The target is a nuclear transport factor 2 family protein from Ilumatobacter.

Target sequence: MSDPAIEVALAYLRALGGDDPDAVADLVSVDFRNEHHAELGSGCVGQDEYRRRLPGFFATFPNRRYEVTETAVGALVGPHADGSERVEVIVRYRFGADADDVRIDIPGVMWISVEHGAVVRRLDTWDSLTYLRQTGQDPTA

Starting nanobody, numbered sequentially rather than by an antibody scheme: QVQLVESGGGLVQAGGSLRLSCAASGFTVRLAVMAWYRQAPGKEREWVAAIAPGKGNTKYADSVKGRFTISRDNAKNTVYLQMNSLKPEDTAVYYCYVDLKREYWGQGTQVTVSA

Folding the sequences together gives this model.
Amino acid sequence: MSDPAIEVALAYLRALGGDDPDAVADLVSVDFRNEHHAELGSGCVGQDEYRRRLPGFFATFPNRRYEVTETAVGALVGPHADGSERVEVIVRYRFGADADDVRIDIPGVMWISVEHGAVVRRLDTWDSLTYLRQTGQDPTA
Amino acid sequence: QVQLVESGGGLVQAGGSLRLSCAASGFTVRLAVMAWYRQAPGKEREWVAAIAPGKGNTKYADSVKGRFTISRDNAKNTVYLQMNSLKPEDTAVYYCYVDLKREYWGQGTQVTVSA
């Protein structure tokens, strides 16, 4: 049976694949941190800034889908753990979307931190060269 | 550096039309997400319209869909907001916006729609 934090993370990804930017923004905390480990990725701090960026993301990538292949849960440990009841969810996914004249299909991993039913942090890791190759912008060609 | 300069605001009667311009410098508008926001007195700044990089897919807030059109002229590095069928509730300061790994805003242009 699903961990409640997994359900929150999956609801967040479903909202990202939907058509309502506010539905996405309403699932994150006020001090939400959006982080990327990807050269072409762009992050932000705060629900307000995240909400403002979502319409542009939706316009840029119509027909989005996040296909989730695996999930795992855990807790933050080590010197930066804060003792909170935050649950760490790891999601393996494939991101499908239209990008101008092509369809892209980008594998990635998200580390989604959930606290009190809200996403408080997202770290999204994906290979920007994969994106560039699929969109005909490959600098190595 | 990045600059956004709005123009074209003013006073217009309900049912009228107005075109806002946003002259951009320090980046290429075709390569960025560009948008318009507005803020009425005592209210939070709200999104109005966005245009994506590349072929320029657009998206609109429900309150303006069918009445407002965002567009750009890549040769002039300028983004526009054509506002038709204006209503008193469209009265606000309109801001040009760009997302370039961080947010940049223009200084805003006032639009006032009288009954």

All structures here are computed, and the effect of each mutation is inferred from the predicted interface rather than measured.

## Variant 1: D99→Y

In the starting design, which is the first reference, the binder's CDR3 residue D99 lies against target R53 and forms a salt bridge with it. Replacing it with tyrosine is predicted to be very harmful. The model finds no reliable placement for the binder, probably because a bulky, neutral ring cannot reproduce the close pairing of aspartate with arginine.

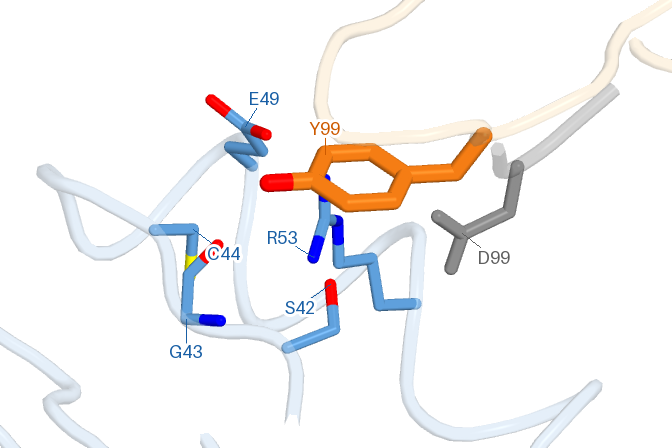
D99→Y overlaid on the reference pose near target E49 and R53, with the old side chain gray, the new one orange and target residues blue. These views use one predicted model apiece and draw its polar contacts as dashes; a bond that most other predictions lack is treated as absent in the text.

## Variant 2: V33→N and K55→G

Binder V33, in CDR1, rests on target G56. Binder K55, in CDR2, lies against target D100 and makes hydrogen bonds with it, one through its own backbone. With both mutated, the modelled interface deteriorates sharply, and the binding mode becomes uncertain. Asparagine puts a polar group into a nonpolar contact, while glycine removes a side chain and loosens the loop. Either could be responsible.

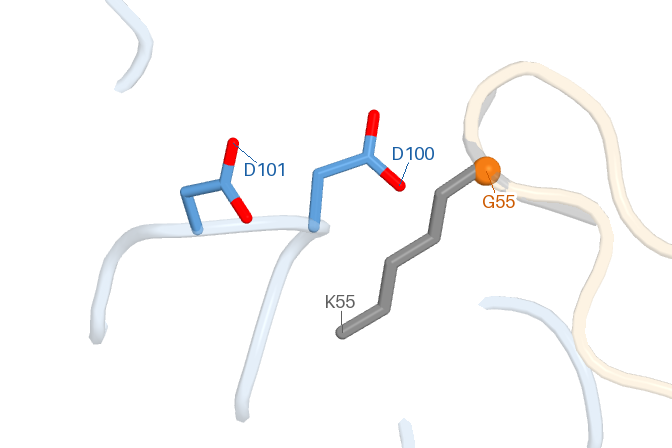
K55→G overlaid on the reference pose beside target D100 and D101.

## Variant 3: D99→E

This mutation keeps the negative charge that pairs with target R53 but lengthens the binder's side chain by one carbon. The variant ranks far worse, with no dependable pose. Charge alone seems insufficient: the salt bridge may need the shorter reach of aspartate.

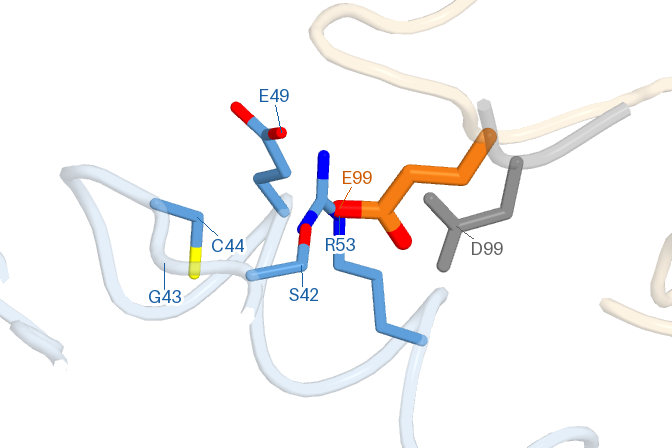
D99→E overlaid on the reference pose near target E49 and R53.

## Variant 4: N57→V

N57, in the binder's CDR2, hydrogen bonds to the backbone of target A59. The valine variant is predicted to bind much more weakly, and its position on the target is doubtful. Valine's side chain cannot make hydrogen bonds, so it would likely leave that backbone group without a partner.

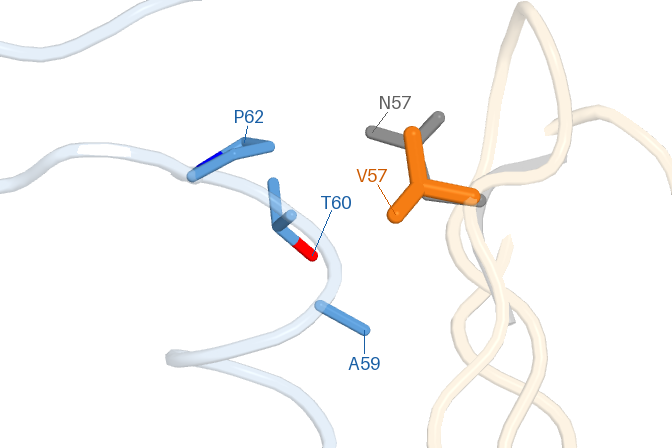
N57→V with target A59, T60 and P62.

## Variant 5: Y97→K

Binder Y97, at the base of CDR3, only grazes target R52 and R53. With lysine there, the design scores far below the reference and cannot be docked with confidence. Such light contacts do not explain the loss. The ring may support the binder's own structure, and a positive charge beside two arginines could add to the cost.

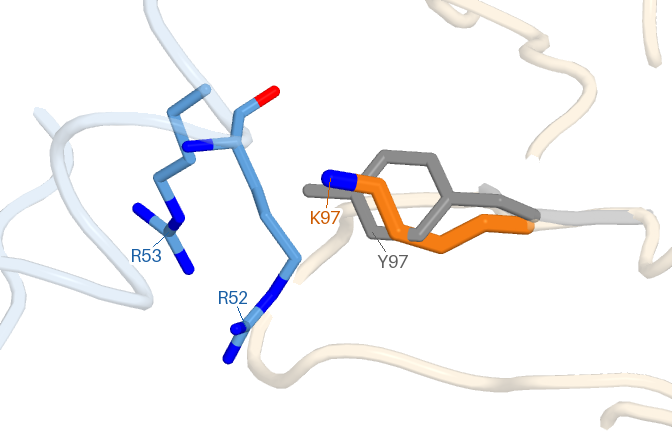
Y97→K overlaid on the reference pose beside target R52 and R53.

## Variant 6: A52→L

The methyl group of binder A52, in CDR2, sits against target A59 and T60. Enlarging it to leucine is predicted to be strongly harmful. No convincing complex emerges, which suggests that the surfaces meet too closely here to admit a larger side chain.

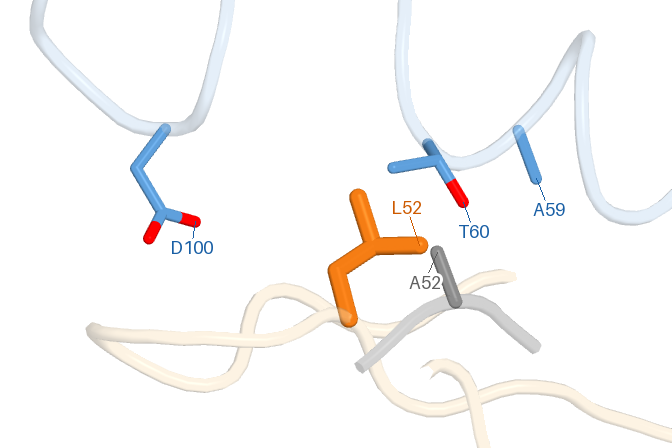
A52→L with target A59, T60 and D100.

## Variant 7: K55→S

Binder K55, which packs and hydrogen bonds against target D100, now changes alone. The serine variant ranks much worse and has no well-defined pose. Serine could still make a backbone hydrogen bond, so the likelier loss is lysine's long chain and its positive charge beside the acidic D100 and D101.

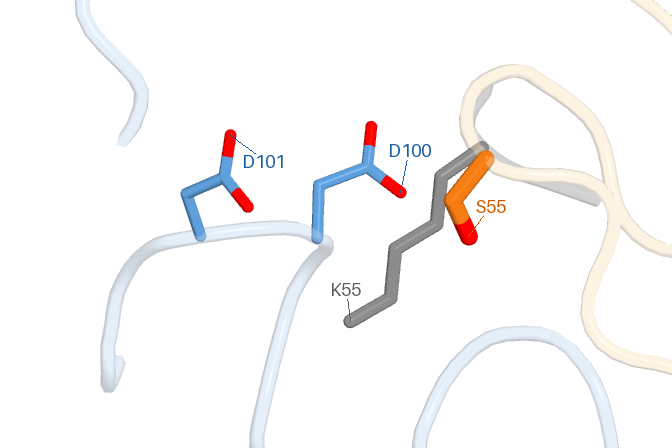
K55→S overlaid on the reference pose beside target D100 and D101.

## Variant 8: G54→K

Binder G54, in CDR2, makes only glancing contact with target D100. With lysine in its place, the modelled interface improves, and this variant becomes the reference. K54 lies against D100 and hydrogen bonds to target Q137. The gain plausibly comes from reaching unused surface with a positive side chain suited to the acidic loop.

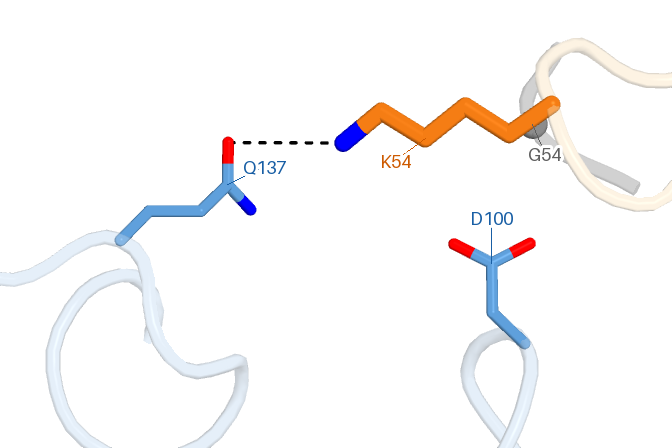
G54→K with target D100 and Q137.

## Variant 9: D99→E

Glutamate again replaces the binder aspartate that pairs with target R53, this time with K54 present. The design scores far below the new reference, and its pose is again unreliable. The added CDR2 contacts apparently cannot make up for altered geometry at this salt bridge.

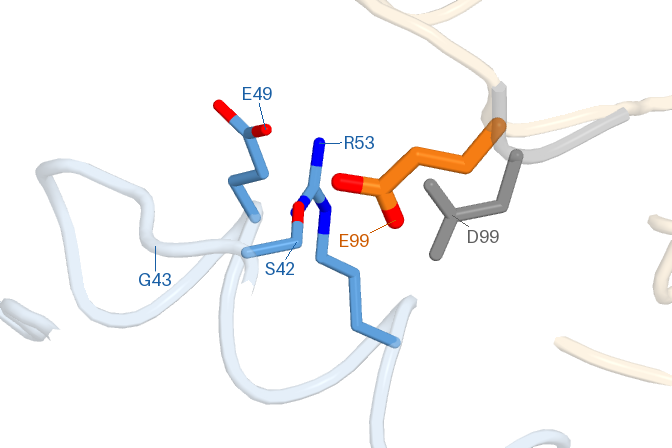
D99→E overlaid on the reference pose near target E49 and R53.

## Variant 10: A52→I and E103→K

Binder A52 fits against target A59 and T60. Binder E103, in CDR3, forms a salt bridge with target R52 while also touching the like-charged E49. The double mutant is predicted to bind far more weakly, with no trustworthy arrangement of the two proteins. Isoleucine may crowd the helix, as leucine seemed to, and lysine would turn attraction to R52 into repulsion. Their effects cannot be separated.

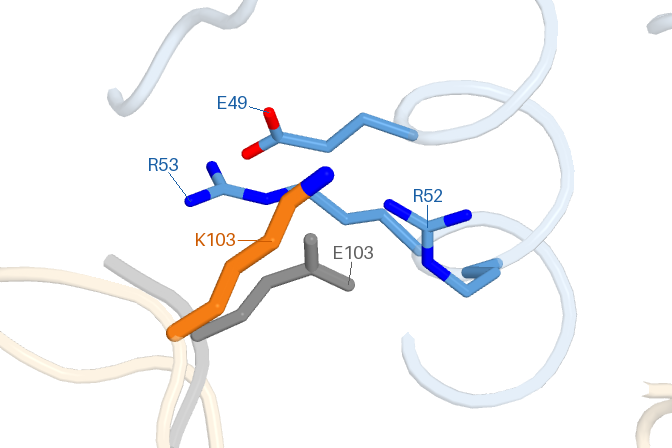
E103→K overlaid on the reference pose near target E49, R52 and R53.

## Variant 11: Y97→V

Valine offers a small, neutral replacement for the binder tyrosine at the edge of target R52 and R53. The modelled interface deteriorates severely, leaving the pose in doubt. Charge repulsion therefore cannot account for both results at position 97. Loss of the aromatic ring is common to the two, and it may help to shape the binding face.

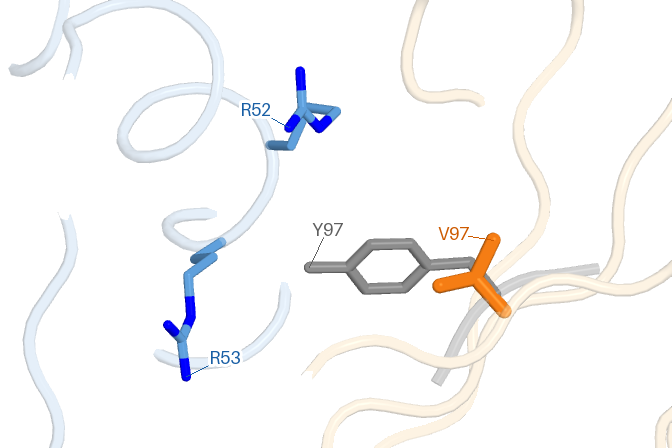
Y97→V with target R52 and R53.

## Variant 12: K55→P

In the current reference, binder K55 lies along target D100, hydrogen bonds to it through its backbone and forms a salt bridge with D101. Proline is predicted to be very harmful, and the model does not settle on a complex. Like serine, it lacks lysine's reach and charge. It also has no backbone NH and may distort the loop.

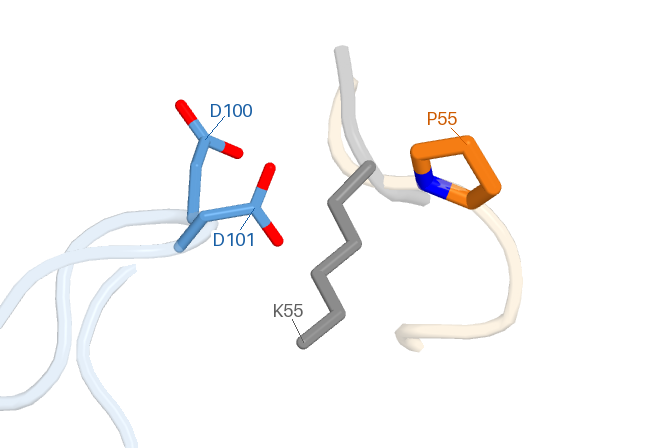
K55→P overlaid on the reference pose beside target D100 and D101.

## Variant 13: A52→E and R102→Y

Binder A52 contacts target A59 and T60, while R102, in the binder's CDR3, just brushes target R53. This variant ranks far worse, without a credible binding mode. A large, charged group in alanine's snug site is a plausible cause, consistent with the other enlargements there, but the tyrosine may also contribute.

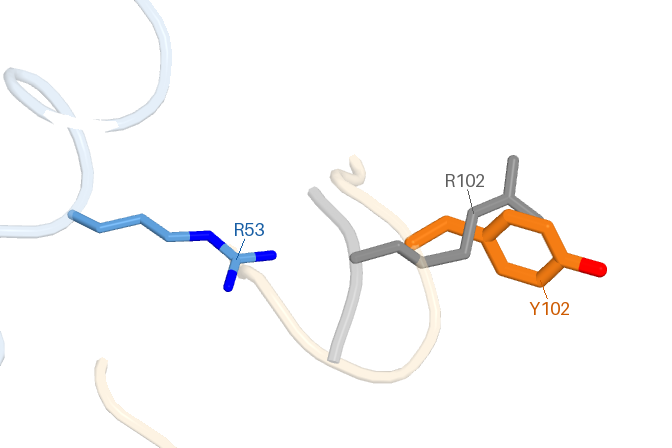
R102→Y overlaid on the reference pose beside target R53.

## Variant 14: E103→G

This mutation removes both binder E103's salt bridge with target R52 and its like-charge contact with E49. The result scores far below the reference. G103 retains only a faint contact with E49. The pairing with R52 seems to be worth more than any relief from repulsion, although glycine may also make CDR3 too flexible.

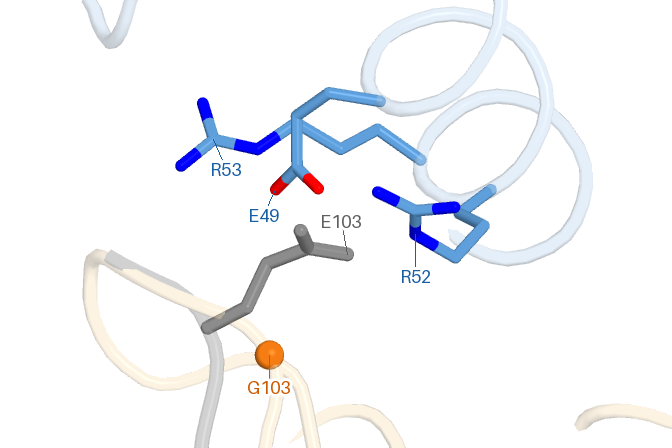
E103→G with target E49, R52 and R53.

## Variant 15: K59→L and R102→D

In the reference, the binder's CDR2 residue K59 touches target P21 and F58 and hydrogen bonds to the backbone of D19. Binder R102 lies at the fringe of target R53. With both mutations, the design is predicted to bind more tightly and becomes the reference.

L59 gives up the lysine's contacts and settles against target P55, a nonpolar ring that suits leucine. D102 still makes little contact with R53, but exchanging a positive charge for a negative one may help near that arginine. Neither mutation is tested alone, so the gain belongs to the pair.

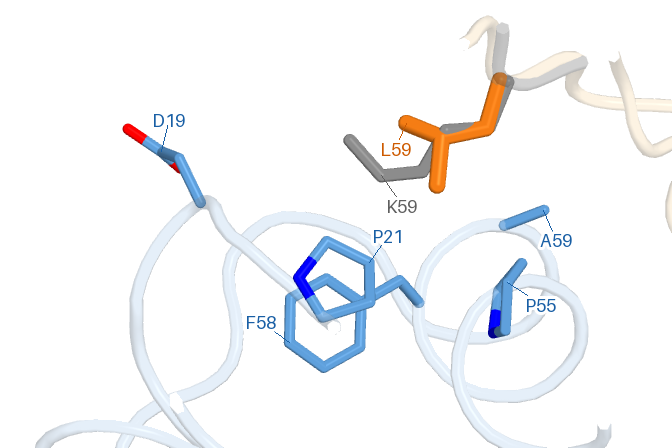
K59→L with target D19, P21, P55, F58 and A59.

## Variant 16: L100→M

Binder L100, in CDR3, has no consistent contact with the target. Methionine is predicted to be harmless but brings no clear gain, so the reference keeps leucine. M100 makes a backbone hydrogen bond to target R53. That bond does not use the new side chain, which may be why the exchange matters so little.

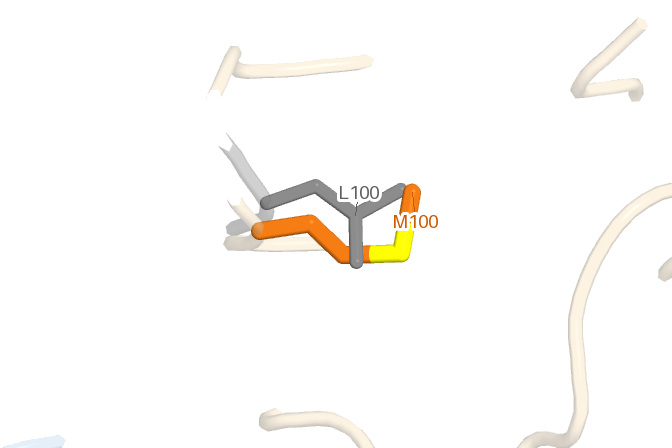
L100→M, with no target residue close enough to be drawn.

## What the predictions favor

The best design is variant 15, which carries G54→K, K59→L and R102→D. It ranks far better than the starting nanobody, and its interface is predicted with confidence.

Final sequence: QVQLVESGGGLVQAGGSLRLSCAASGFTVRLAVMAWYRQAPGKEREWVAAIAPKKGNTLYADSVKGRFTISRDNAKNTVYLQMNSLKPEDTAVYYCYVDLKDEYWGQGTQVTVSA

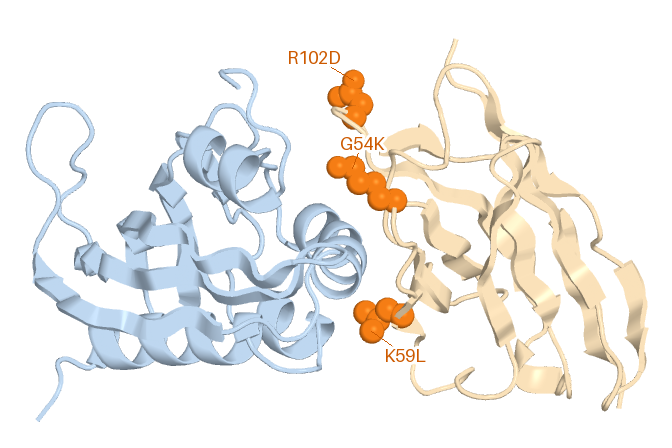
The whole final complex, with the target pale blue, the binder pale orange and the side chains that differ from the start as orange spheres.

The predictions favor a binder that matches three neighboring patches. At target R52 and R53, they favor acidic side chains: aspartate specifically at binder position 99, and glutamate at 103 despite the nearby E49. Binder Y97 is best retained, although its role is unclear. Framework residues Y37 and W105 also lie against R52, and the backbone of K101 bonds to R53, but these positions are untested.

Along the target helix from P55 to T60, the modelled fit is close and mostly nonpolar. Binder W47, A50 and L59 cover P55, and V33 meets G56. Position 52 appears to need a small side chain, and N57 supplies a hydrogen bond to the backbone of A59. At the target's acidic D100–D101 loop, long, positive side chains are favored at binder positions 54 and 55, with K54 also reaching Q137.

The changes to avoid are added bulk at binder position 52, even a conservative replacement of D99, and loss of K55, N57, Y97 or E103. The predicted gains come from adding a side chain at the lightly engaged position 54 and from changing 59 and 102 together, with the salt bridges to R52 and R53 left intact.